A lone tryptophan, flanked by a methionine on a helix, marks this site on the phospholipid/cholesterol/gamma-HCH transporter ATP-binding protein of Ichthyocystis. The binder is a nanobody, and numbering runs sequentially along each chain. All structures and effects here come from computation, not experiment.

Target: MRAFSYRAIYLSGVDFFRGQTKVLSDIGFSVGAGELVAVMGHSGCGKTTLLELVSGLLFPTKGVVEICHRNLNICTTGELFGIRRQMGILFQTGALFGDLSVFDNVAFPLRELTFLPEDAVRDLTWMKLEAVGLRSAAQLFPAELSGGMARRVALARAVALDPRVLLCDEPFSGLDPVSVRTTANLIRSVTDIFRSATMVITHNIGESIRIFDRIFLLMGGSLVFDGSSEDMFSSENEMVKNFISGKFDKSPSKSVPLSDLTLAENLRIS

Starting nanobody: QVQLVESGGGLVQVGGSLRLSCVVSGSVKYYLSIGWYRQAPGKRREMVADILWLGRKDYAGSVKGRFTISRDNAKKTSYLQMNNVKPEDTGVYYCRLIYFSTYWGQGTQVTVSS

A model of the two together, with the target as the first chain:
Amino acid sequence: MRAFSYRAIYLSGVDFFRGQTKVLSDIGFSVGAGELVAVMGHSGCGKTTLLELVSGLLFPTKGVVEICHRNLNICTTGELFGIRRQMGILFQTGALFGDLSVFDNVAFPLRELTFLPEDAVRDLTWMKLEAVGLRSAAQLFPAELSGGMARRVALARAVALDPRVLLCDEPFSGLDPVSVRTTANLIRSVTDIFRSATMVITHNIGESIRIFDRIFLLMGGSLVFDGSSEDMFSSENEMVKNFISGKFDKSPSKSVPLSDLTLAENLRIS
Amino acid sequence: QVQLVESGGGLVQVGGSLRLSCVVSGSVKYYLSIGWYRQAPGKRREMVADILWLGRKDYAGSVKGRFTISRDNAKKTSYLQMNNVKPEDTGVYYCRLIYFSTYWGQGTQVTVSS
């Protein structure tokens, strides 16, 4: 059934070495349009390397990485630039331009990578800022933002070009539990709006876990689990159970259903 | 006020074709993000096809290759060309616009008969 969705991210038989060290071994998975997945694991398990492979910054030692149905290993430089324009990346640091306002940070990809007239750029920028709830902060500069606000600006910029692939590197790091939930719900909403194949690098198994369609657990450079959050917490796999017990207790029973994000969007109609 | 009006629904035989239209009225500019959704009786509304602001098109797996979404920004109109229709395509079809807010049309009935 899921094989019928547009597979914007596809890896098969992927190995990666840094010098003599095998960082990733026989990695295979796919992420479809509108699918939101987490990649979890301990520090040093290869999560960052996996992100770099999917983004096209690194190439696999063996195997295939396809983004938007194009094999990155055989792409020309021009083809790779085209693929990267279909990607949005939310970095852990946010990476906002400190000398640009919130508005100008979000408008930047539209101004630099399209030929849109300024009135279109303005309207699209306002709509992207509205989508992350930061329209009122448009005139502020990055130094004036909370960490949570800065991440929401960075997310709006990451989706400025309607990307098919959205990559988020540790988007919950340094946030309190309420802010984690808010950010997680926003990533879910953005994934639904843009129908992006969204991959989130995270170690947070608390409030954020319920937004993910699938969880990938990476241990020792190998993918040891691929399933729903419900399947992960009920898994009989000893590696999965050990990860959960050594990392985090199950989330509190209080949850915000994913349908609440859709309902909130619908309530804005009236 | 922004309004969406769907049209073109009706009865169509299995394997046939139908074209739906969604006309947007009100103070709306270019670069319309318009989607088509459908709802069968007793089921949740599901996405069928979508055009995002910069023209990217997406389709549900069940309709890919059979349906084509298009839009004419100057006419503020979106079209859903439905080819090779199947019984499971029966339902009420809604258009949805995202323009600072989310707007929905009233829907148009499509019934596929064998």

Q: What's the verdict on I to Y at position 98, in the binder's CDR3?

A: Neutral: predicted binding is about the same. Tyrosine rests against the target's I193, which isoleucine only grazes, but the closer contact brings no net gain. The starting design remains the current lead.

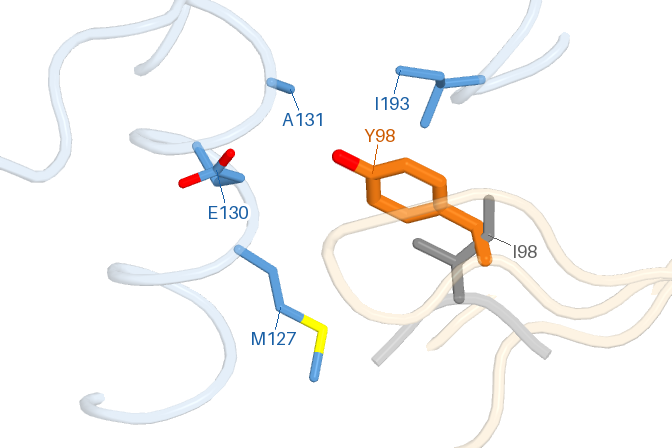
I to Y at position 98 near target M127 and I193, with the old side chain gray, the new orange and target residues blue. Only one of the repeated predictions is pictured each time, with dashes for its possible hydrogen bonds; the text counts only contacts that most of the models share.

Q: Do Y to I at position 31 (CDR1), L to H at position 54 (CDR2) and Y to W at position 103 (CDR3) make the association less stable?

A: Yes, it is predicted to be far less stable. Beforehand, binder Y31 lies against target L116 and A120, binder L54 meets target L161 and D162, and binder Y103 has no lasting contact. The mutant cannot be placed reliably, and no single mutation can be blamed.

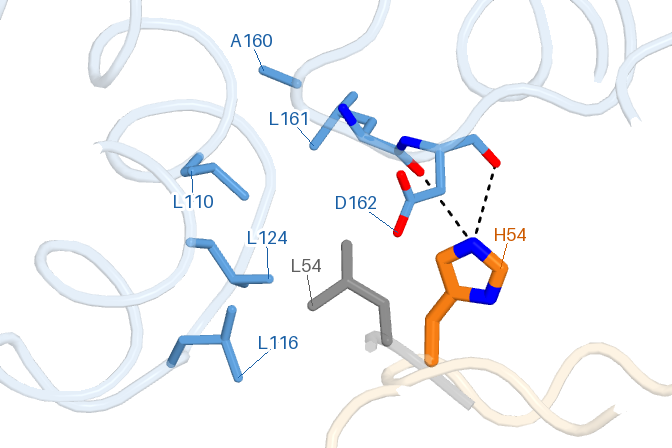
L to H at position 54, with target L116, L161 and D162.

Q: Is complex formation favoured or disfavoured by D to S at position 50, in CDR2?

A: Strongly disfavoured, in the model. Aspartate only brushes target I193 and R195, and serine holds no contact. Losing a negative charge near R195 may matter, though such faint contacts hardly explain so large a drop.

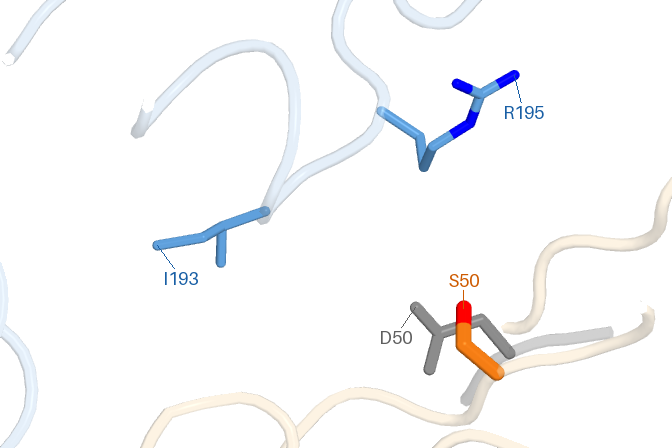
D to S at position 50, with target I193 and R195.

Q: Should L to Y at position 52, W to H at position 53 and T to R at position 102 go into affinity maturation?

A: No; together they are predicted to undermine binding. In CDR2, Y52 adds hydrogen bonds to the backbone of target I193 and F194, while H53 loses tryptophan's packing against K128, D162, I193 and F194. Position 102, in CDR3, stays unengaged. Lost packing may outweigh the new bonds, but the effects cannot be separated.

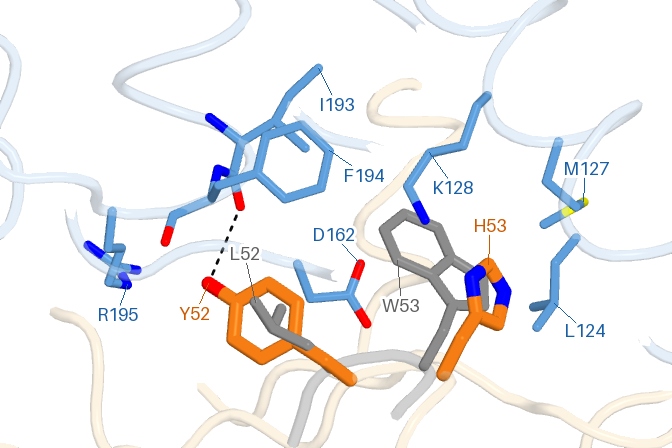
L to Y at position 52 and W to H at position 53, with target M127, D162 and F194.

Q: What's the verdict on Y to K at position 31?

A: Unfavourable, with weaker predicted binding. Tyrosine covers target L116 and A120, whereas lysine merely skims L116. This nonpolar patch probably suits a ring better than a charge, and new contacts from binder Y30 to target A120 and L124 do not compensate.

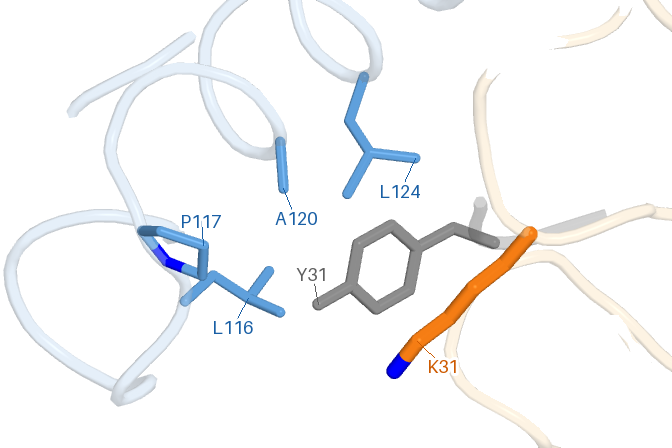
Y to K at position 31, with target L116 and A120.

Q: Does T to G at position 102 make the association less stable?

A: Yes, computed stability falls sharply. Neither residue engages the target, so the cause is presumably indirect, perhaps a more flexible CDR3. Elsewhere, target I193 loses contact with binder W53 and gains it with Y99.

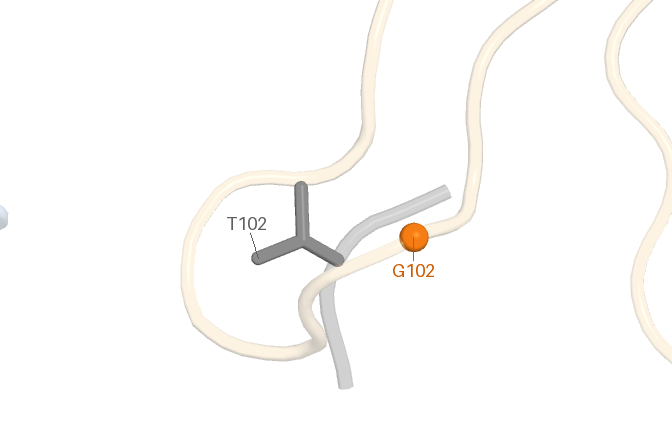
T to G at position 102, with the old binder overlaid on the new pose and no target residue close enough to draw.

Q: Is complex formation favoured or disfavoured by D to E at position 58, in CDR2?

A: Neither, by prediction. Both acids form a salt bridge with target R164 and lean on R195, so the extra length seems tolerated. The current lead keeps aspartate.

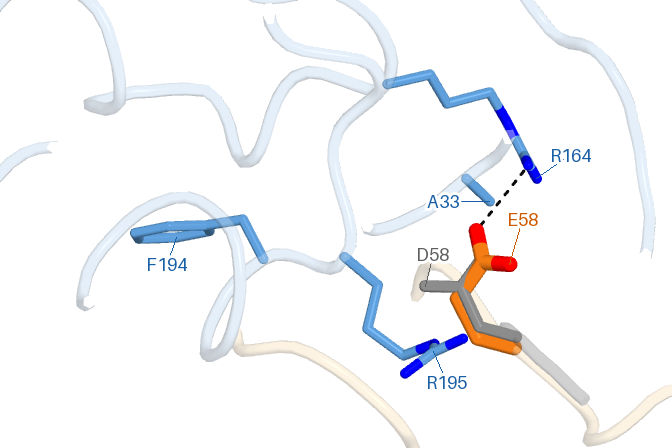
D to E at position 58, with target R164 and R195.

Q: Should W to L at position 53 go into affinity maturation?

A: Yes; it is predicted to boost binding and joins the current lead. Tryptophan touches target L124, M127, K128, D162, I193 and F194; leucine keeps only L124, and the binder's backbone hydrogen bonds from positions 53 and 54 to D162 disappear. However, target D119 gains a salt bridge from binder K29 and a hydrogen bond from Y30. A smaller, nonpolar side chain may let CDR1 settle more comfortably.

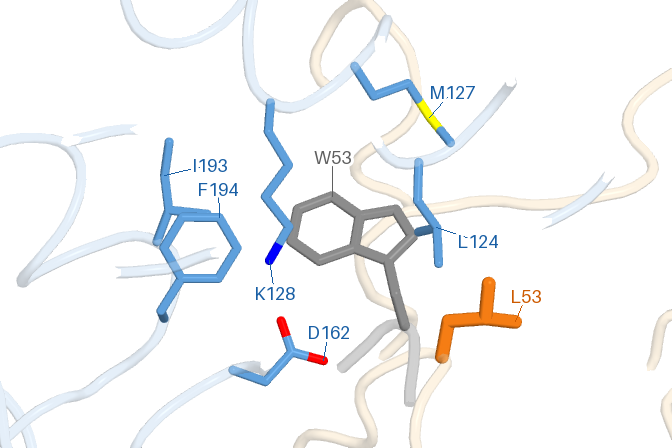
W to L at position 53, with target L124, M127 and D162.

Q: What's the verdict on Y to W at position 30, in CDR1?

A: Very unfavourable, with much weaker predicted binding. Tyrosine hydrogen-bonds to target D119 and lies along D119, A120 and D123. Tryptophan keeps none of this, and the binder shifts, its L32 leaving target K128 and F194. The larger ring, lacking a hydroxyl, probably fits this acidic stretch poorly.

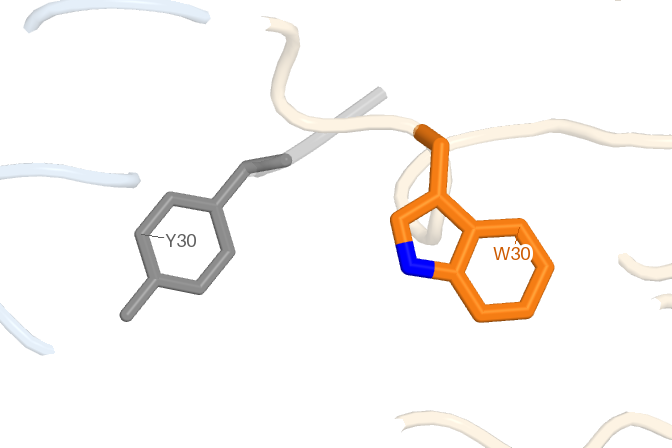
Y to W at position 30, with the old binder overlaid on the new pose and no target residue close enough to draw.

Q: Does Y to F at position 99, in CDR3, make the association less stable?

A: No, modelled stability is about the same. Either ring sits against target M127, suggesting that the hydroxyl contributes little. The mutation is not kept.

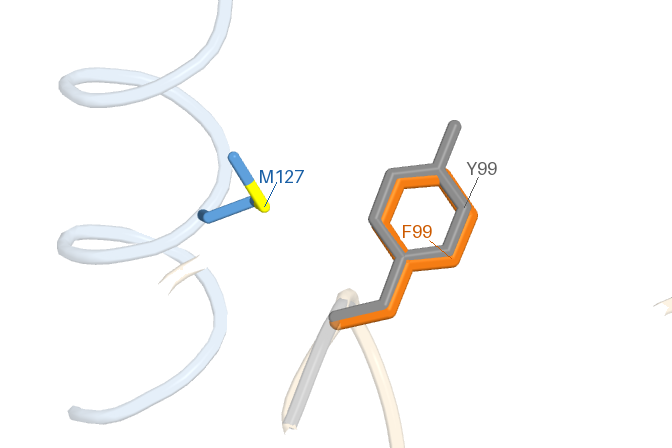
Y to F at position 99, with target M127.

Q: Is complex formation favoured or disfavoured by K to E at position 57, Y to R at position 99 and S to K at position 101?

A: Favoured, in the model, and all three enter the current lead. In CDR2, E57 only grazes target R164, to which K57 made a backbone hydrogen bond. In CDR3, R99 retains the contact with target M127, and position 101 stays unengaged. Better charge matching with target R164 and D123 is plausible, but the contacts single out no mutation.

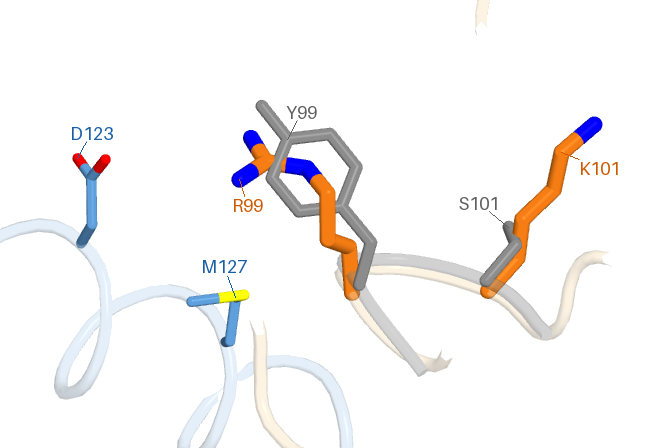
Y to R at position 99 and S to K at position 101, with target D123 and M127.

Q: Should F to R at position 100, in CDR3, go into affinity maturation?

A: No; it is expected to weaken binding. Phenylalanine spans target W126, M127, E130 and R135. Arginine rests only on E130 and brings a positive charge near R135. Lost packing and repulsion probably outweigh a new salt bridge between binder R99 and target D123.

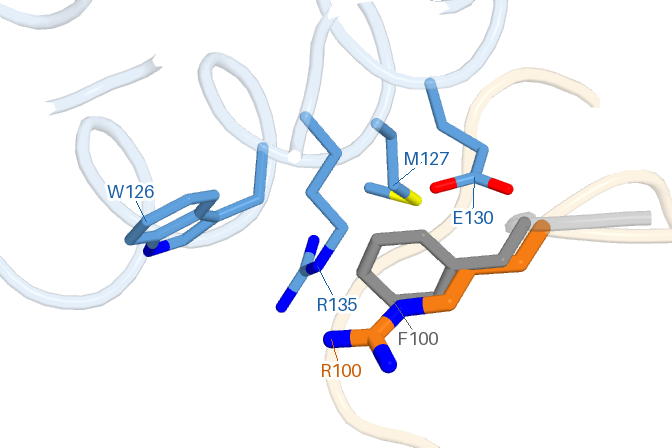
F to R at position 100, with target W126, M127, E130 and R135.

Q: What's the verdict on L to I at position 53?

A: Neutral: computed binding hardly changes. Both isomers meet target L124, which seems indifferent to their branching. The current lead keeps leucine.

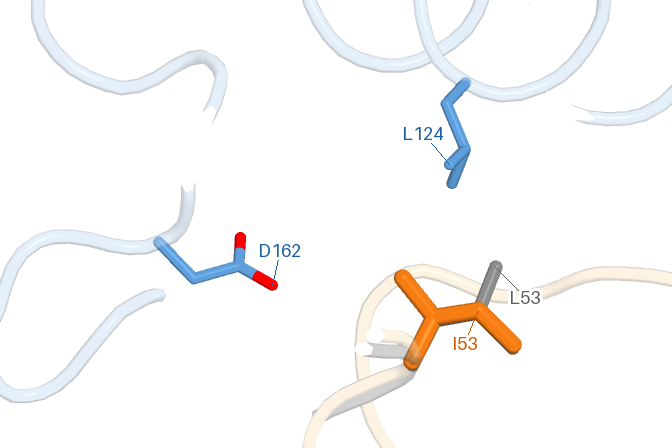
L to I at position 53, with target L124 and D162.

Q: Does L to I at position 54 make the association less stable?

A: Yes, it is predicted to be less stable. Leucine reaches target L116, L161 and D162, but isoleucine reaches only L161. Branching nearer the backbone apparently fills this space less well.

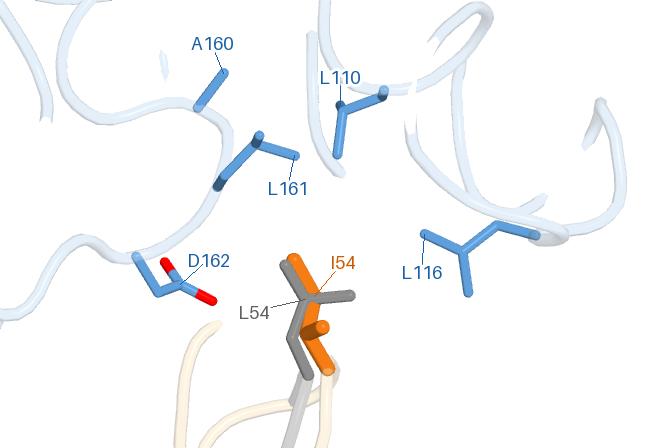
L to I at position 54, with target L116, L161 and D162.

Q: Is complex formation favoured or disfavoured by I to L at position 98?

A: Favoured, by prediction, and the current lead takes the leucine. Contact with target I193 loosens, and binder L52 leaves target F194, so the contacts do not explain the gain.

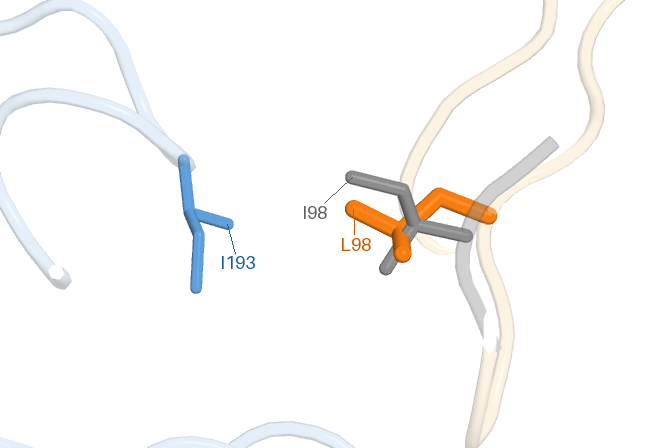
I to L at position 98, with target I193.

Q: Should Y to D at position 31 go into affinity maturation?

A: No; it is predicted to undermine binding severely. In the current lead, tyrosine only brushes target L124 and M127. Aspartate holds no contact, the binder shifts, and its Y30 loses target D119. As with lysine, a charge may be unwelcome beside this nonpolar surface.

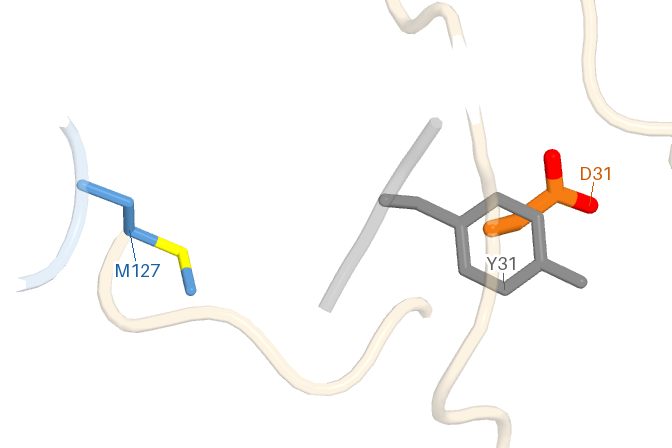
Y to D at position 31, with target M127.

The best design combines W to L at position 53, K to E at position 57, I to L at position 98, Y to R at position 99 and S to K at position 101. It is predicted to bind far better than the start, with a confidently modelled interface.

Best design: QVQLVESGGGLVQVGGSLRLSCVVSGSVKYYLSIGWYRQAPGKRREMVADILLLGREDYAGSVKGRFTISRDNAKKTSYLQMNNVKPEDTGVYYCRLLRFKTYWGQGTQVTVSS

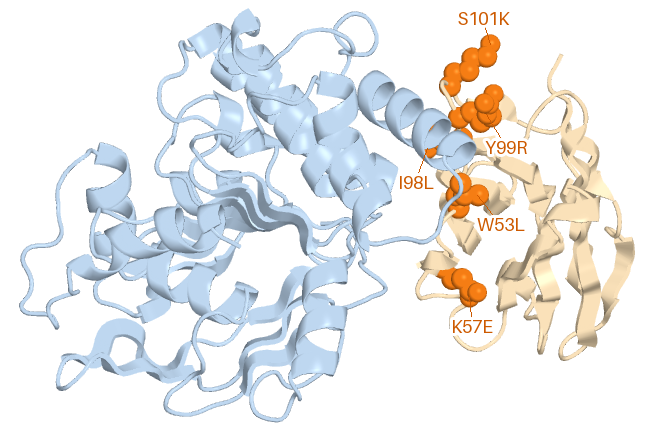
The whole final complex, with the target pale blue, the binder pale orange and side chains that differ from the start as orange spheres.

The predictions favour a binder that engages the target's acidic helix: binder K29 and Y30 meet D119, and binder R99 pairs with D123. Nonpolar side chains cover the neighbouring surface, with binder L32 on target M127, K128 and F194, and binder F100 on W126 and M127. In CDR2, the models prefer leucine or isoleucine at 53 against target L124, and leucine at 54 against L116 and L161. Binder R56 hydrogen-bonds to the target's backbone, while either acid at 58 can pair with target R164. Leucine is preferred at 98, for unclear reasons.

The predictions discourage tryptophan at binder positions 30 and 53, a charge at 31, isoleucine at 54 and arginine at 100. They also favour keeping the binder's D50 and T102, although these make little or no direct contact with the target.